Biochemist: The target is TonB, an energy transducer from Prolixibacteraceae. The site mixes charged side chains with exposed aromatic ones, so how can a minibinder cover the greasy parts without stranding a charge?

The target sequence is MKSKIWLLFLAVLMMPVAASAQEERKKDEGGAYFVVDEMPEFPGGNETLRSFLLENVNYPEEAKKDSITGKVFVSFVVDEAGKVIQIKIEKGVDPLLDQEALRVVGLMPTWKPGKENGEVVKVRFNLPVNFALD

The starting binder is MKFKLKDFKVISKKKEGLFESVLLYWKKDGTSYYFEINQQYDKKRGKYDMWVFVHILKDGKLIKLPYGSDDIPDEYKELVEKARKKYLK

Predicted starting complex, target first:
Amino acid sequence: MKSKIWLLFLAVLMMPVAASAQEERKKDEGGAYFVVDEMPEFPGGNETLRSFLLENVNYPEEAKKDSITGKVFVSFVVDEAGKVIQIKIEKGVDPLLDQEALRVVGLMPTWKPGKENGEVVKVRFNLPVNFALD
Amino acid sequence: MKFKLKDFKVISKKKEGLFESVLLYWKKDGTSYYFEINQQYDKKRGKYDMWVFVHILKDGKLIKLPYGSDDIPDEYKELVEKARKKYLK
């Protein structure tokens, strides 16, 4: 009786934690993954994402007049339903460009959600919105 | 600190149309470094648009540092250039 129970407890206590620790290190404080087996995908893929940005970005006239250019890095989460949530500026350029980048990211359709170990998960995505003048 | 390409493991590579990406990983002295190097060919401009994410995981904290091609810190430039040459062509 005692030896069987004792050996079972000992085996459980000695078994590895490595997989759990690695999985936790892939997440931010809000539980969103940074890197997963299957990354989220914009409907139609990366080419369609680029077309979406080109079609929906409105270059602010005041910024254009002042030749204000650059990449606004927007961070957001694609949730388990593929919805874009928790939109924020990770690295800005100018309030006018930053405001426009937030607006355009907020217009995004539902994405294909990301998967880790076969399960849909929240994934934090970072996207440059490029403001360039010809 | 110098980042040498030979110390990094390739975790993933992706090519989707004109977009290419490589994810590099290195762990040193309890610190994990992830370099995500991205580029997309811009047909209208005849050149690549490039951006980098550096993720640094230390003591359970994750620091995320985005860079465009024009503002990559000097300490990362050589690694990024060599990685683009080797993996994104």
């Amino acid at each position: 009786m005692k030896s069987k129970i004792w050996l079972l407890f000992l085996a459980v206590l000695m078994m590895p934690v490595a997989a759990s620790a690695q999985e936790e290190r892939k997440k931010d404080e809000g539980g969103a993954y940074f890197v997963v087996d299957e990354m989220p995908e914009f409907p139609g893929g990366n080419e369609t994402l680029r077309s979406f940005l080109l079609e929906n970005v409105n270059y602010p006239e005041e910024a254009k007049k002042d030749s204000i250019t650059g990449k606004v890095f927007v961070s957001f989460v694609v949730d388990e339903a593929g919805k874009v949530i928790q939109i924020k500026i990770e690295k800005g350029v100018d309030p006018l460009l930053d405001q426009e980048a937030l607006r355009v990211v907020g217009l995004m359709p539902t994405w294909k959600p990301g998967k880790e170990n076969g399960e849909v998960v929240k994934v934090r995505f970072n996207l440059p919105v490029n403001f360039a003048l010809d | 600190m110098k980042f040498k390409l030979k110390d990094f493991k390739v975790i993933s590579k992706k090519k989707e149309g004109l977009f290419e990406s490589v994810l590099l990983y290195w762990k040193k002295d309890g610190t994990s470094y992830y370099f995500e190097i991205n580029q997309q060919y811009d047909k209208k401009r005849g050149k690549y648009d490039m951006w980098v994410f550096v993720h640094i995981l230390k003591d359970g904290k994750l620091i995320k540092l985005p860079y465009g091609s024009d503002d990559i810190p000097d300490e990362y430039k050589e690694l990024v250039e060599k990685a683009r040459k080797k993996y994104l062509k």

Structural biologist: Nothing here is measured in a lab: every structure and outcome is computed. The starting binder has no convincing pose. Each mutant is compared with the template, the best design so far.

Biochemist: If the binder carried G to D at position 68, in strand 5, would binding get stronger?

Structural biologist: Yes, it is predicted to strengthen. A pose emerges, with D68 resting against the target's K71 in a salt bridge. That charge pair probably supplies an anchor that glycine cannot. This becomes the template.

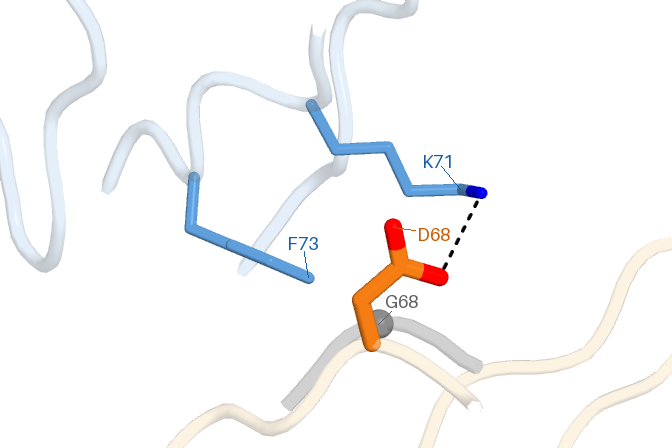
G to D at position 68 near target K71 and F73, with the old side chain gray, the new one orange and target residues blue. In every panel, a dashed line is a polar contact in that particular model; a bond that most other predictions lack is treated as absent in the text.

Biochemist: Binder L57, in strand 4, lies against target R25. What does L to D at position 57 do to engagement?

Structural biologist: Engagement probably weakens. D57 pairs with target K26, but the pose shifts and binder Y34 leaves target F34 and V35. The salt bridge apparently cannot repay the lost packing, so leucine stays.

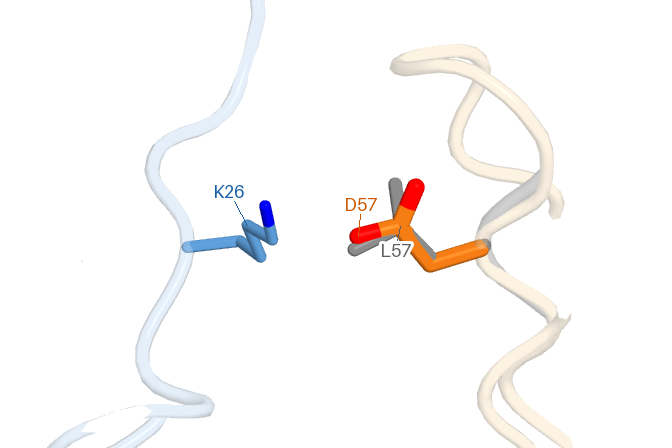
L to D at position 57 near target K26, with the old binder laid onto the new pose.

Biochemist: In the same strand, F53 touches the target's F73 and N126. What would you anticipate from F to Y at position 53?

Structural biologist: A large predicted decline, with no reliable pose left. The added hydroxyl may lack room or a hydrogen-bonding partner.

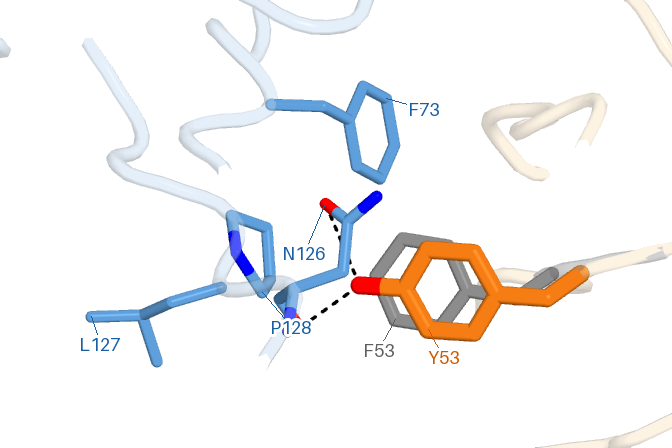
F to Y at position 53, with target F73, N126, L127 and P128.

Biochemist: Nearby, H55 sits against target F34. Would H to P at position 55 strengthen binding?

Structural biologist: No, predicted binding falls sharply and the pose becomes uncertain. Proline removes the imidazole and a backbone NH, probably disturbing strand 4.

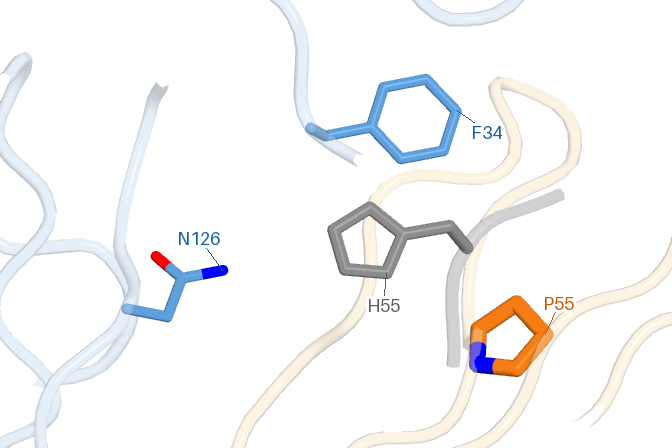
H to P at position 55, laid onto the earlier pose beside target F34 and N126.

Biochemist: Binder D71, in a loop, forms a salt bridge with target K91. What follows from D to E at position 71?

Structural biologist: Probably stronger engagement. E71 keeps the bridge, and binder P66 gains a backbone hydrogen bond to K91. The extra methylene may let the charges meet while the backbone settles more comfortably. The mutation joins the template.

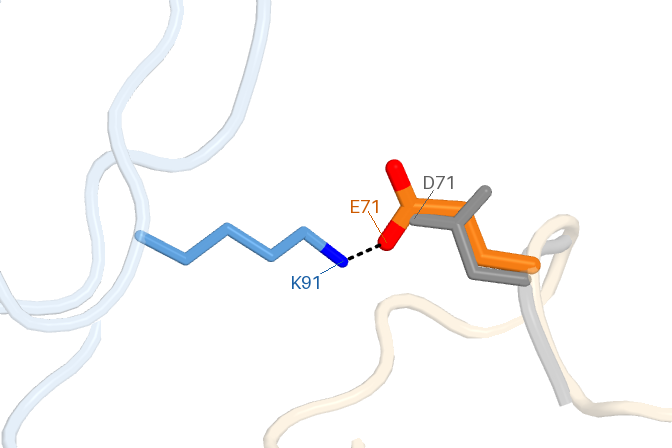
D to E at position 71, with target K91.

Biochemist: W51, in strand 4, covers the target's K71, F73 and P128. What do you expect from W to R at position 51?

Structural biologist: A steep decline in predicted binding, and no dependable pose. Arginine gives up a broad ring and would bring positive charge near target K71; either could explain it.

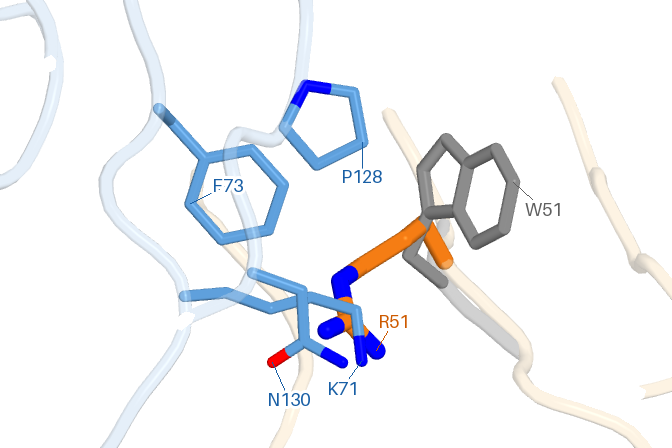
W to R at position 51, laid onto the earlier pose beside target K71, F73, P128 and N130.

Biochemist: Binder K64, in strand 5, pairs with target E90 but lies near target K88 and R124. Would K to I at position 64 help binding?

Structural biologist: Yes, the prediction improves. I64 packs against E90, and the pose shifts, bringing binder Y25 and Y34 onto target E24 while binder L57 leaves target R25. Relief from like-charge repulsion plausibly outweighs the lost salt bridge. I64 is carried forward.

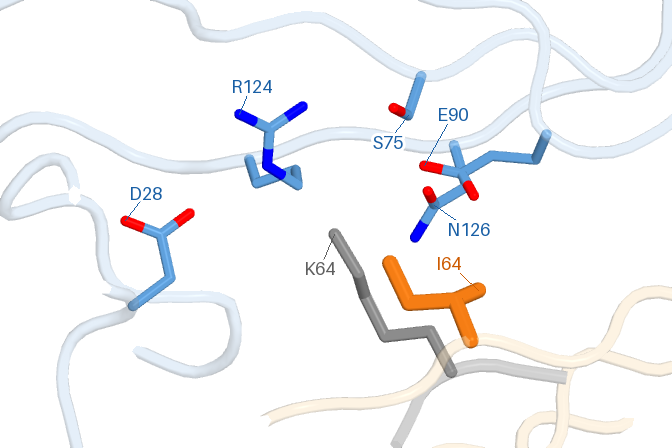
K to I at position 64, with target E90, R124 and N126.

Biochemist: D49, in strand 4, also forms a salt bridge with target K71. Predict the consequence of D to Y at position 49.

Structural biologist: Probably much weaker engagement. The pose moves and Y49 only grazes K71, suggesting that this spot needs the negative charge more than a ring.

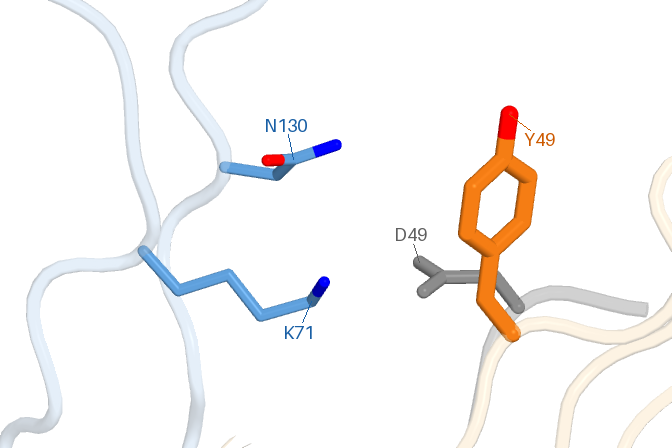
D to Y at position 49, with target K71 and N130.

Biochemist: P66, in strand 5, nestles against the target's F73, E90 and K91. What would you anticipate from P to Y at position 66?

Structural biologist: A large decline, with the prediction settling on no clear pose. Tyrosine may be too bulky for the space that proline fills.

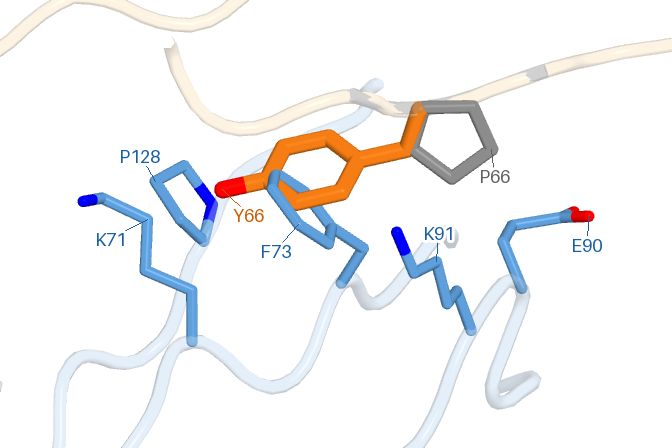
P to Y at position 66, laid onto the earlier pose beside target F73, E90 and K91.

Biochemist: Binder K27, in strand 2, has no consistent contact with the target. Would K to R at position 27 make binding stronger?

Structural biologist: No, it is predicted to be far weaker. R27 finds no lasting partner either, while binder Y34 and I64 lose their packing against target E24 and E90, respectively. The local contacts don't explain this.

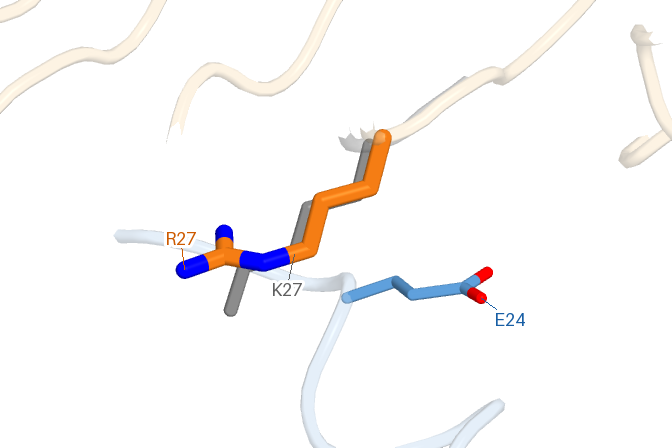
K to R at position 27, with target E24.

Biochemist: Back to the proline beside target F73, E90 and K91. How does P to K at position 66 affect engagement?

Structural biologist: It probably weakens greatly, and no credible pose remains. Although lysine could pair with E90, it would also approach K91, and it lacks proline's compact rigidity.

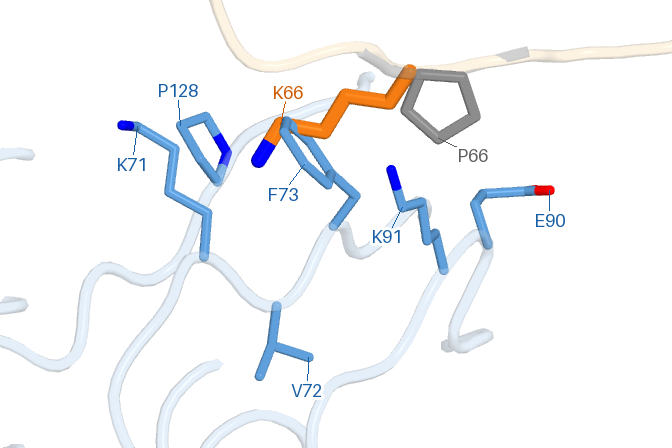
P to K at position 66, laid onto the earlier pose beside target K71, F73, E90 and K91.

Biochemist: Binder D68 packs and pairs with target K71. What do you expect from D to W at position 68?

Structural biologist: A large predicted decline. W68 touches target K71, F73 and P128, but the pose shifts, and neither it nor binder D49 forms a salt bridge with K71. As with glycine, the missing carboxylate seems to matter.

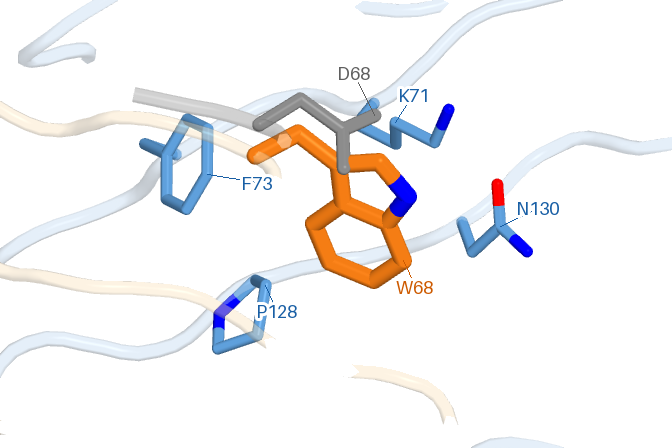
D to W at position 68, with target K71, F73, P128 and N130.

Biochemist: I11, in strand 1, only brushes target V35. Would I to T at position 11 strengthen binding?

Structural biologist: No, modelled binding drops steeply. T11 keeps no regular contact, the pose moves, and binder Y25 and I64 lose their packing on the target. So faint an original contact hardly explains that.

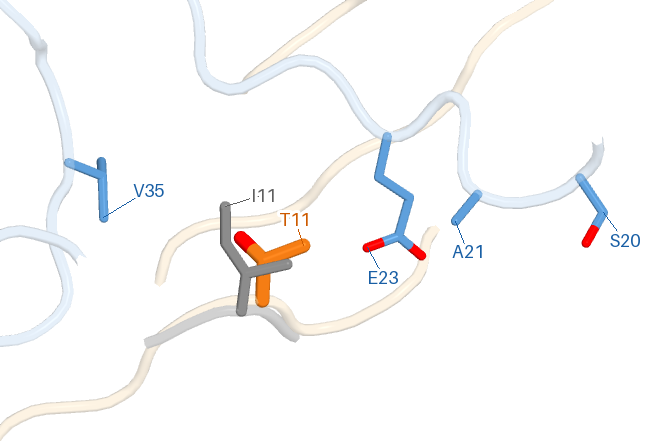
I to T at position 11, with target S20, A21, E23 and V35.

Biochemist: Binder P66 still lies against target F73, E90 and K91. Predict the consequence of P to E at position 66.

Structural biologist: Probably far weaker engagement, without a trustworthy pose. Both charges fare badly here, which suggests that shape matters more than pairing.

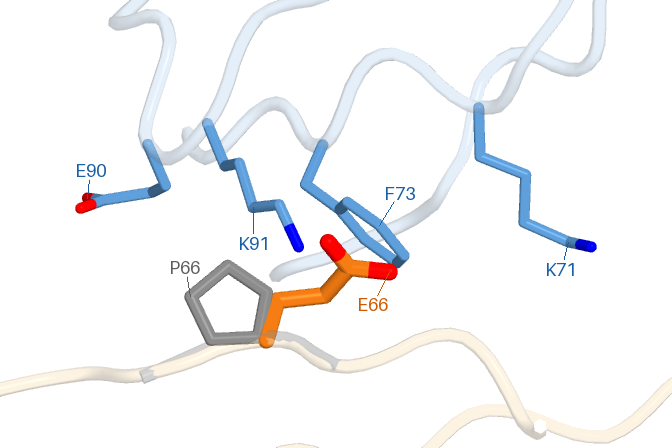
P to E at position 66, laid onto the earlier pose beside target K71, F73, E90 and K91.

Biochemist: Y34, in strand 3, touches target E24 and F34 and hydrogen-bonds to the E24 backbone. What would you anticipate from Y to R at position 34?

Structural biologist: A predicted decline. R34 keeps the hydrogen bond but loses the packing, and binder I64 and P66 come off target E90. The ring probably contributes more than its polar tip alone.

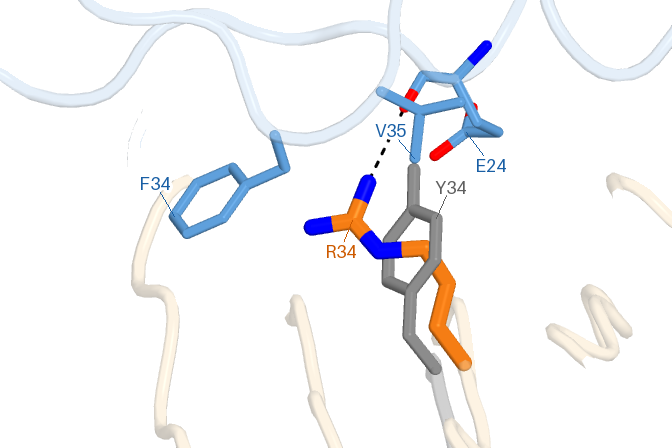
Y to R at position 34, with target E24, F34 and V35.

Biochemist: Q40, also in strand 3, rests on target R50. Would Q to Y at position 40 make binding stronger?

Structural biologist: Yes, stronger binding is predicted. Y40 packs against and hydrogen-bonds to the target's helical E47 and R50. The pose shifts, with binder L62 reaching target D28 while binder Y25 and Y34 release target E24. Tyrosine likely suits these long charged side chains by offering both a flat face and a hydroxyl. This is the new template.

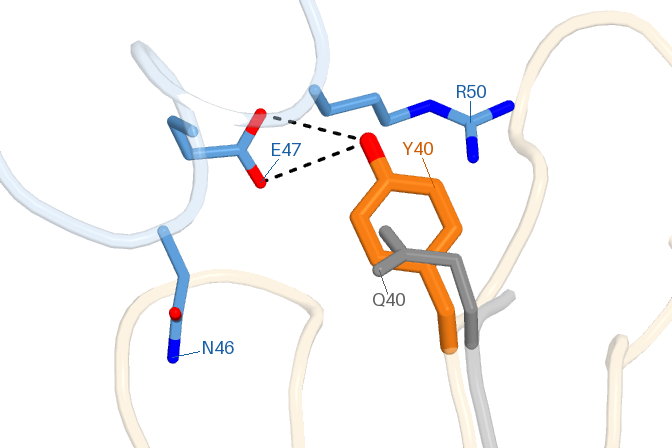
Q to Y at position 40, with target N46, E47 and R50.

Biochemist: In this template, P66 touches target F73, E90 and K91, with a backbone hydrogen bond to K91. What follows from P to D at position 66?

Structural biologist: Probably much weaker engagement, again with no settled pose. Even a short charged side chain seems a poor substitute for the nonpolar ring.

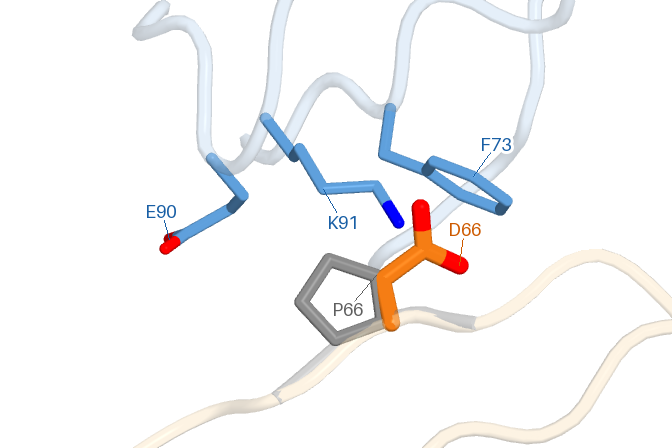
P to D at position 66, laid onto the earlier pose beside target F73, E90 and K91.

Biochemist: With those same proline contacts, what do you expect from P to T at position 66?

Structural biologist: A predicted decline, though milder. T66 still touches target F73 and K91 and hydrogen-bonds to N126, but binder F53, H55 and I64 lose contacts with target L127, N126 and E90, respectively. Being small and uncharged, threonine may mimic proline in part. The template keeps P66.

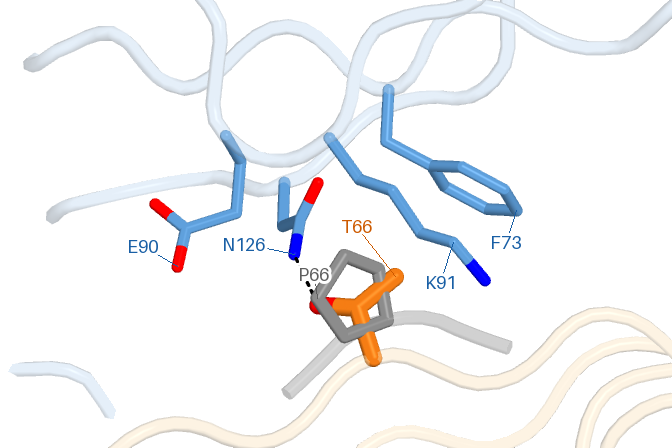
P to T at position 66, with target F73, E90, K91 and N126.

Biochemist: Which design comes out best?

Structural biologist: The template carrying Y40, I64, D68 and E71. It is predicted to bind far better than the start, with a confidently modelled interface.

Its sequence is MKFKLKDFKVISKKKEGLFESVLLYWKKDGTSYYFEINQYYDKKRGKYDMWVFVHILKDGKLIILPYDSDEIPDEYKELVEKARKKYLK

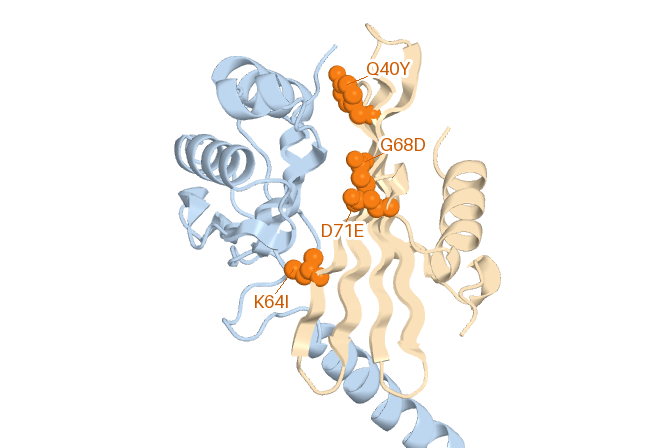
The final complex, with the target pale blue, the binder pale orange and side chains that differ from the start as orange spheres.

Biochemist: So what does this target want from a binder?

Structural biologist: The predictions favor a packed center around target F73, made of binder W51, F53 and a compact, uncharged P66. Around it they favor carboxylates facing lysines: binder D49 and D68 for target K71, and binder E71 for target K91. They also favor nonpolar I64 against target E90, L57 against target R25, Y34 and H55 on target F34, and Y40 across target E47 and R50.

They disfavor charge at binder positions 51, 57 and 66, lysine at 64, a hydroxyl on F53, proline at 55, and rings replacing the acids that hold target K71. Binder I11 and K27 are also best retained, although their contacts do not reveal why.